# Side-chain swaps in a nanobody against ribonuclease VapC

The target is ribonuclease VapC from Microcella: MIVVDASVLVALVSGSAEEVGRAAAALEEEPHWVVPEHTMIECVSAMRSMTLRGAMRTGRLADDVQQLVDLHLDVWPTEPLLGRVIALMQNVSAFDAAYLALAEELSAPFVTLDRRLASVPGIRCTVRVPGADDLSPSPRR

The starting nanobody, numbered sequentially like the target: QVQLVESGGGLVQAGGSLRLSCAASGFTVSKYDMYWYRQAPGKEREWVAAIYNYGGDIEYADSVKGRFTISRDNAKNTVYLQMNSLKPEDTAVYYCYVLVSRFYWGQGTQVTVSA

Predicted starting complex, target first:
């Protein structure tokens, strides 16, 4: 299993063809994609922001949201993770801390486009950043 | 049961043409974005062309614009890549790709362009 950041899912579903290819390469080894419970709304918020700034093709938002639903992500509750989230929040947002805490709980790698998450002090999971020189979507809200 | 099968690769001289096919099963090609990628030996997989479900829009990598044409035949549930004015740097294994509930790659078809 692999914990997947919203930025990777948004790149896969709504990204440019180059971003799609890099996101797919990051996930092709493991088909069991796990996320904290806030991830779907985080993705939708990022897709909306892409539309507003002209980075998403006109008229795709509803179809892309449906594609996201059709991924059938393995969604995990965040409440059991809150103690660890609070401990990590010194160095990252609560949203990012939820991904890291989940990856630690599951002893699973965490995939993200944010290189800074690989160097967060005190993390207990492997963080993967796809060959990221040209990856640009940041779905964080 | 989603499956992609590429065909049409081969050996061709520079300046020649090939047409690749991606026969799809387990989904309807017109409902999904479909992509061609390629991978040369020792290099990362790179994007070549895309045909999008919405509006039927088409995009190409800069290195192939004007030489390659992506198309689809909905009756045959097949995506094509027409490759004209081939160059030695086009030598690679060519893959088609789709995201349904998960992503799927074909097995690839080899294209070799001799000088």
């Amino acid at each position: 299993m692999i914990v997947v950041d919203a930025s990777v899912l948004v790149a896969l579903v709504s990204g440019s063809a180059e971003e799609v290819g890099r996101a797919a390469a990051a996930l092709e080894e493991e088909p069991h994609w796990v996320v904290p419970e806030h991830t779907m709304i985080e993705c939708v918020s990022a897709m909306r922001s892409m539309t507003l700034r002209g980075a998403m093709r006109t008229g795709r938002l509803a179809d892309d949201v449906q594609q996201l639903v059709d991924l059938h992500l393995d969604v995990w509750p965040t409440e059991p993770l809150l103690g660890r989230v609070i401990a990590l929040m010194q160095n990252v947002s609560a949203f990012d801390a939820a991904y890291l805490a989940l990856a630690e709980e599951l002893s699973a790698p965490f995939v993200t486009l944010d290189r800074r998450l690989a160097s967060v002090p005190g993390i207990r999971c492997t963080v993967r950043v796809p060959g990221a020189d040209d990856l640009s979507p940041s779905p964080r809200r | 049961q989603v499956q992609l099968v590429e065909s049409g690769g081969g050996l061709v001289q520079a300046g020649g043409s090939l047409r690749l096919s991606c026969a799809a099963s387990g989904f309807t090609v017109s409902k999904y974005d479909m992509y061609w990628y390629r991978q040369a030996p020792g290099k990362e997989r790179e994007w070549v062309a895309a045909i999008y479900n919405y509006g039927g829009d088409i995009e190409y990598a800069d290195s192939v614009k004007g030489r390659f044409t992506i198309s689809r035949d909905n009756a045959k549930n097949t995506v094509y890549l027409q490759m004209n004015s081939l160059k030695p740097e086009d030598t690679a294994v060519y893959y088609c790709y789709v995201l349904v509930s998960r992503f799927y790659w074909g097995q690839g078809t080899q294209v070799t362009v001799s000088a």

All structures and binding effects described here are predicted by computation, and none has been measured.

## R102L

The nanobody's Arg102, in the CDR3 loop, hydrogen-bonds to the backbone of the target's Pro31 and Leu71 and rests against Trp33. Would you expect R102L to destabilise the complex?

Yes, the complex is likely destabilised. Leucine only grazes Pro31, and its hydrocarbon side chain cannot replace the hydrogen bonds, which probably explains the loss.

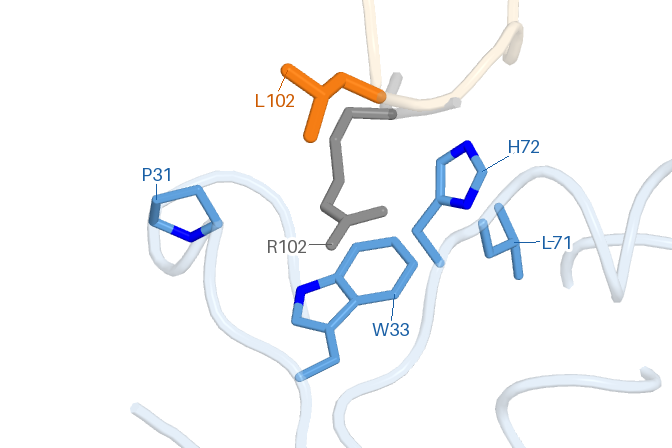
R102L beside the target's Pro31, Trp33, Leu71 and His72, with the old side chain gray, the new one orange and target residues blue. Only one of the repeated predictions is pictured each time, with dashes for its possible hydrogen bonds; some don't hold up in repeat predictions, and the text doesn't count them.

## R102N

Back on the starting design, the same arginine gives way to asparagine. Does R102N raise, lower or preserve binding?

It raises predicted binding, and R102N is carried forward. Asn102 merely brushes the target's Trp33, so the contacts do not explain the gain. A small polar group may simply sit more comfortably here.

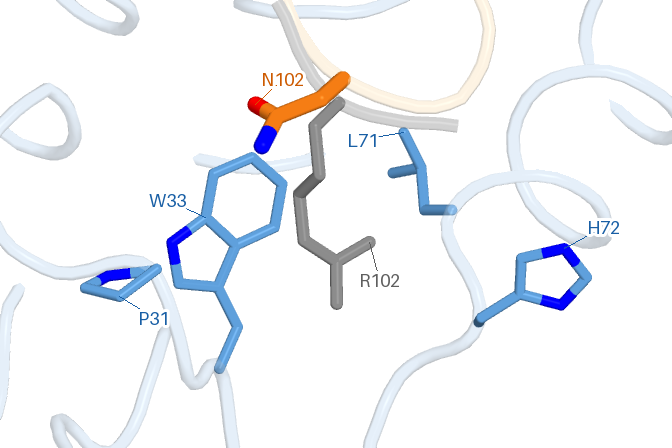
R102N with the target's Pro31, Trp33, Leu71 and His72.

## N102I

The next swap replaces Asn102, with its light touch on the target's Trp33, by isoleucine. How would you describe its impact on binding?

Strongly negative, most likely. The variant cannot be placed on the target with confidence, so there are no contacts to read. Taken with leucine, it suggests that this position dislikes greasy side chains.

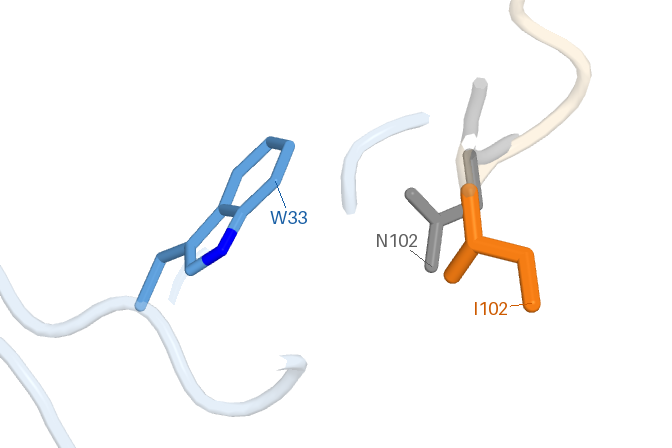
N102I with the target's Trp33.

## S30E and S101N

The nanobody's Ser30, in CDR1, has no lasting contact with the target, while Ser101 in CDR3 skims Asp70, Leu71 and His72. Would S30E with S101N count as an affinity-maturing change?

Yes, predicted affinity improves, and both swaps join the best design so far. Glu30 still makes no lasting contact, and Asn101 only skims Asp70 and Leu71. The clearer change is in CDR2, where Asn53 gains a hydrogen bond to the target's Asp63 and Tyr54 lifts off Gly59 and Arg60. That shift may help, but neither swap can be credited alone.

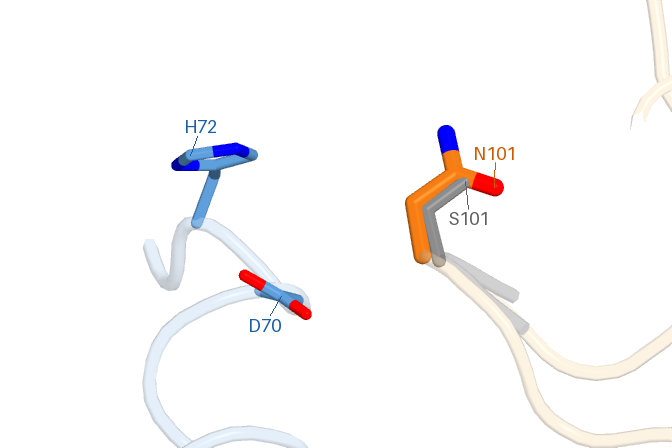
S101N with the target's Asp70 and His72.

## Y54I

The nanobody's Tyr54 now makes only glancing contact with the target's Asp63. Would a Y54I variant outcompete the best design so far?

Plausibly not, as the two look evenly matched in the predictions. Ile54 settles against Arg60 and Asp63, but the nanobody's Asn53 loses its hydrogen bond to Asp63. The gain and loss may cancel, and tyrosine stays.

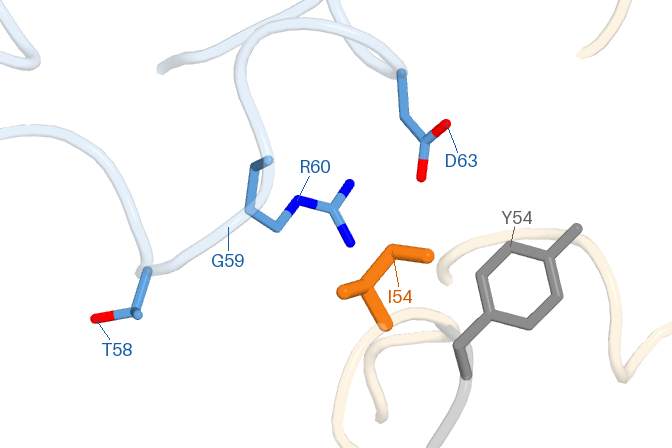
Y54I with the target's Thr58, Gly59, Arg60 and Asp63.

## D33W and N102W

The nanobody's Asp33, in CDR1, forms a salt bridge with the target's Arg60, and Asn102 leans on the target's Trp33 in the current model. Would you expect D33W with N102W to destabilise the complex?

Yes, it is likely destabilised severely, and no reliable binding arrangement emerges. One swap removes a charge pair, while the other puts a bulky ring where hydrophobic residues have already fared poorly. Either or both could be responsible.

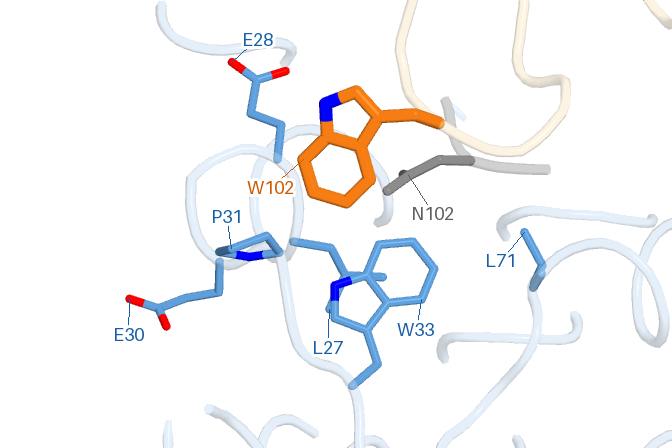
N102W with the target's Leu27, Glu28, Glu30, Pro31, Trp33 and Leu71.

## Y35W and Y54K

The nanobody's Tyr35, in CDR1, lies against Ala17 and Val20 on a target helix, and Tyr54 grazes Asp63. Does Y35W with Y54K raise, lower or preserve binding?

It lowers predicted binding sharply. Trp35 keeps the same partners, and Lys54 gains a salt bridge to Asp63 and a backbone hydrogen bond with Arg57. However, the nanobody's Trp47 loses touch with the target's Glu18, and Asn53 loses its bond to Asp63. The larger ring may disturb the fit, or lysine may displace a better interaction; this variant cannot separate the two.

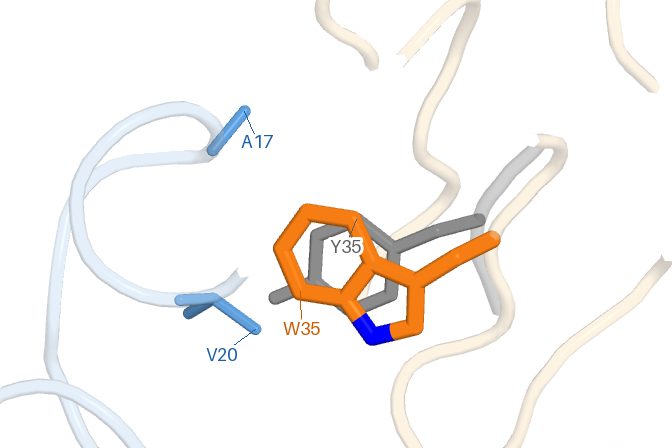
Y35W with the target's Ala17 and Val20.

## F103V

The nanobody's Phe103, in CDR3, covers a largely hydrophobic patch made of the target's Leu12, Ala24, Leu27, Glu28 and Trp33. How would you describe the impact of F103V on binding?

Positive, most likely, and it is carried forward. Valine gives up Glu28 but keeps the hydrophobic partners. Next door, Asn101 now lies against the target's His72 and forms a backbone-to-backbone hydrogen bond with it, while Asn102 bonds to the backbone of Pro31. The smaller side chain seems to let the loop settle closer.

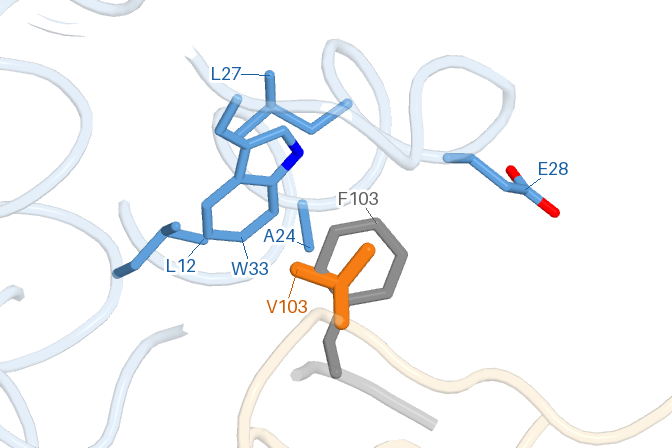
F103V with the target's Leu12, Ala24, Leu27, Glu28 and Trp33.

## V103P

The new Val103 nestles among the target's Leu12, Ala24, Leu27 and Trp33. Would V103P be considered affinity-maturing?

No, it is predicted to erode affinity. Proline reaches only Leu12 and Trp33. Asn101 loses its bond to His72, and Asn102 lets go of Pro31 and Trp33. Proline's ring restricts the backbone, which probably denies the loop the shape that valine allows.

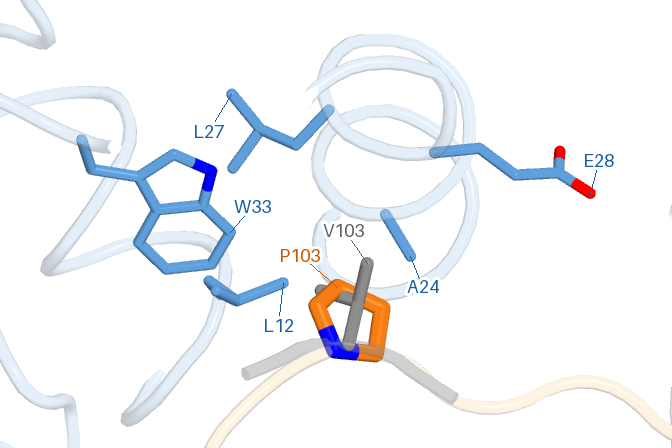
V103P with the target's Leu12, Ala24, Leu27, Glu28 and Trp33.

## Y97E

The nanobody's Tyr97, at the start of CDR3, rests on the target's Val20 and Ala24. Would a Y97E variant outcompete the best design so far?

No, it is expected to lose by a wide margin. Glu97 touches only Ala24, and further along the loop Asn101 comes away from His72. The likely problem is that a charged group now faces a nonpolar stretch of helix that the aromatic ring used to cover.

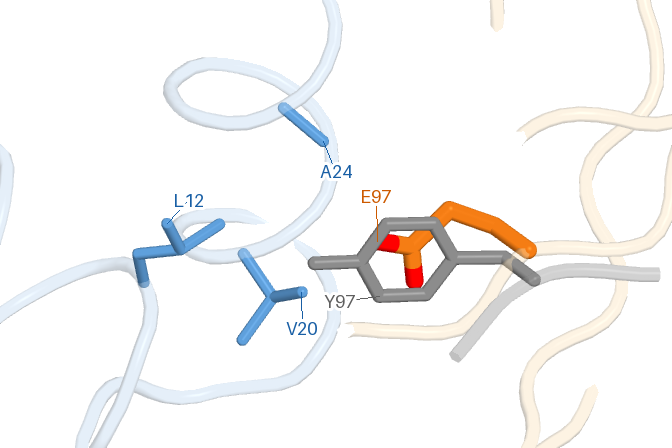
Y97E with the target's Leu12, Val20 and Ala24.

## D33Q and L99D

The nanobody's Asp33 pairs with the target's Arg60, and Leu99 in CDR3 tucks against Leu12, Val13, Gln67 and Leu71. Would you expect D33Q with L99D to destabilise the complex?

Yes, the predicted loss of stability is large, and the variant finds no dependable position on the target. Glutamine lacks the charge for a salt bridge, and aspartate would be costly to bury among leucines and valine. Both are plausible causes, and their shares are unknown.

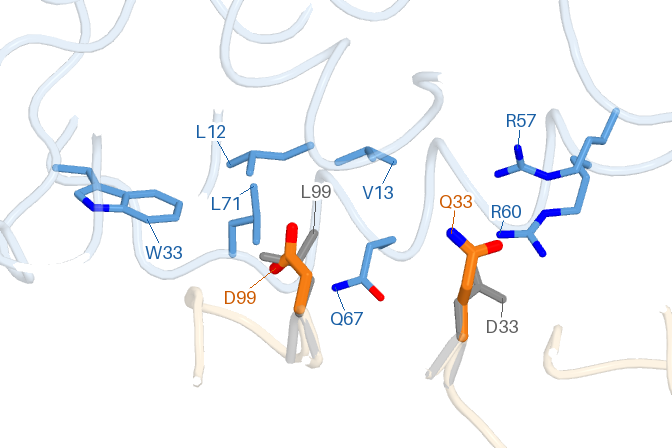
L99D and D33Q, laid onto the earlier design's pose, with the target's Leu12, Val13, Trp33, Arg57, Arg60, Gln67 and Leu71.

## N101G and N102R

The nanobody's Asn101 contacts the target's His72 and bonds to its backbone, while Asn102 bonds to Pro31 and leans on Trp33. Does N101G with N102R raise, lower or preserve binding?

It roughly preserves predicted binding, so both asparagines stay. Gly101 keeps the His72 bond, which needs no side chain, and Arg102 touches Trp33 without bonding to Pro31. The target's Gln67 loses its contacts with Leu99 and Val100 but gains one with Tyr32.

Arginine fared worse than asparagine at 102 earlier. Its cost may depend on its neighbours, or glycine may offset it.

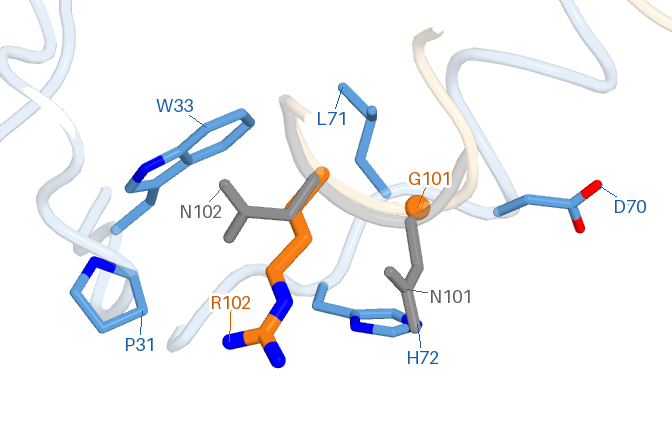
N102R and N101G with the target's Pro31, Trp33, Asp70, Leu71 and His72.

## Y52E

The nanobody's Tyr52, in CDR2, lies against the target's Arg57. How would you describe the impact of Y52E on binding?

Negative, most likely. Glu52 does form a salt bridge with Arg57, but the neighbouring Asn53 loses a hydrogen bond it had been making to the target's Arg60. An exposed charge pair competes with water, and it may be worth less than a broad ring against the arginine.

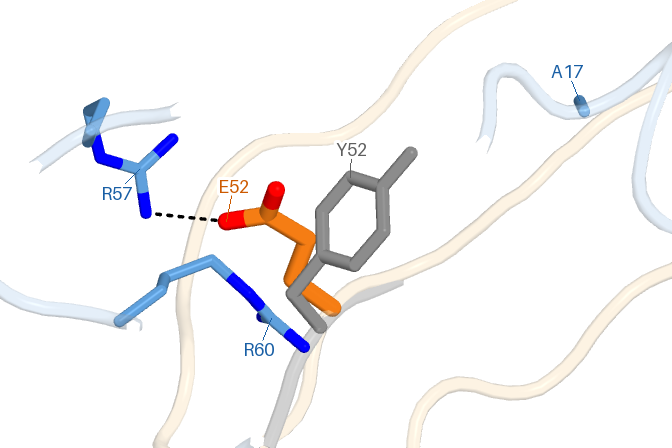
Y52E with the target's Ala17, Arg57 and Arg60.

## N101T

This swap returns to the nanobody's Asn101, which rests on the target's His72 and shares a backbone hydrogen bond with it. Would N101T be considered affinity-maturing?

No, predicted affinity stays about flat, and asparagine is retained. Threonine keeps both interactions. As with glycine, this suggests that the backbone does most of the work here.

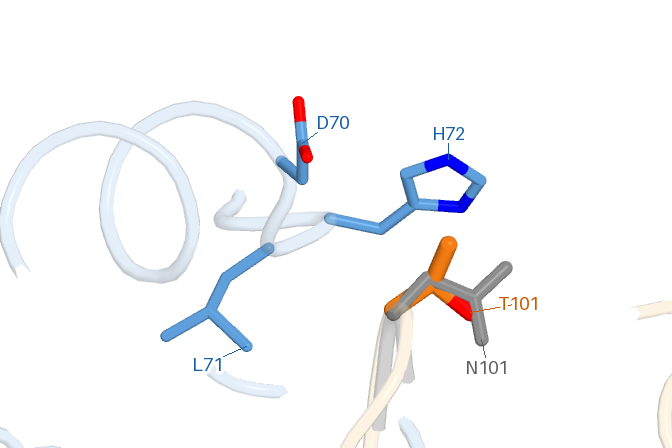
N101T with the target's Asp70, Leu71 and His72.

## Y52N and N101D

The nanobody's Tyr52 sits on the target's Arg57, and Asn101 on His72. Would a variant with Y52N and N101D outcompete the best design so far?

No, it is predicted to lose. Asn52 leaves Arg57 and only brushes Arg60, and Asn53 again loses its bond to Arg60. Asp101 keeps the backbone bond to His72 but no longer rests against it. Losing the tyrosine echoes Y52E, although a negative charge near the target's Asp70 could also contribute.

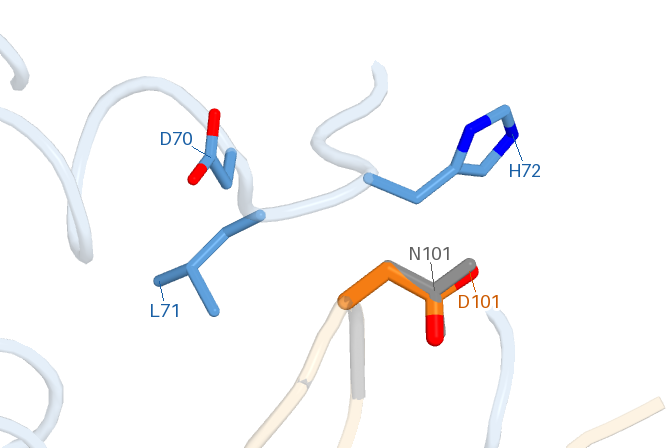
N101D with the target's Asp70, Leu71 and His72.

## The best design overall

The best design carries S30E, S101N, R102N and F103V. It is predicted to bind far better than the starting nanobody, with a confidently modelled interface.

Its sequence is: QVQLVESGGGLVQAGGSLRLSCAASGFTVEKYDMYWYRQAPGKEREWVAAIYNYGGDIEYADSVKGRFTISRDNAKNTVYLQMNSLKPEDTAVYYCYVLVNNVYWGQGTQVTVSA

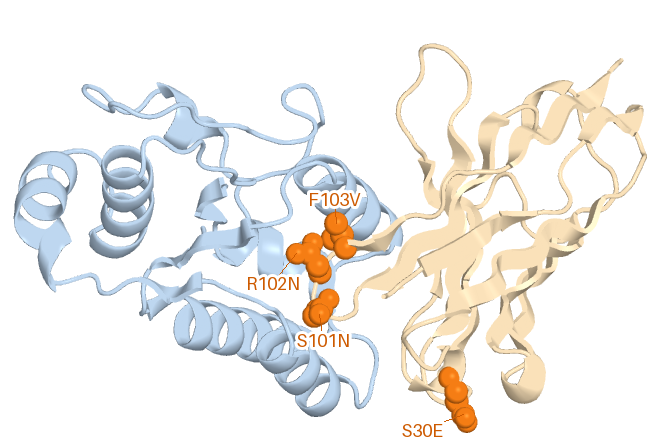
The final complex, with the target pale blue, the nanobody pale orange and the side chains that differ from the start as orange spheres.

## What VapC wants from a binder

The predictions favor nonpolar cover for the target's helical surface: the nanobody's Tyr97 over Val20 and Ala24, Leu99 against Leu12, Val13 and Leu71, and a compact valine at 103 beside Leu27 and Trp33. Tyr35 and the framework's Tyr37, Trp47 and Trp105 extend that cover, and Arg45 pairs with the target's Glu28, though the framework positions go untested.

Around that surface, they favor a polar residue at nanobody position 102, with asparagine the best supported, and a backbone at 101 that can bond to the target's His72. Asparagine and threonine do equally well at 101. Near the target's Arg57, Arg60 and Asp63, the favored arrangement is an aromatic ring at 52, aspartate at 33 and a hydrogen-bonding Asn53.

The predictions argue against hydrophobic residues at 102, proline at 103, and glutamate at 52 or 97. Replacing Asp33, enlarging Tyr35, or putting lysine at 54 or aspartate at 99 also looks risky, although each appears only in a paired swap. Throughout, a new contact is best judged alongside what the neighbouring residues gain or lose.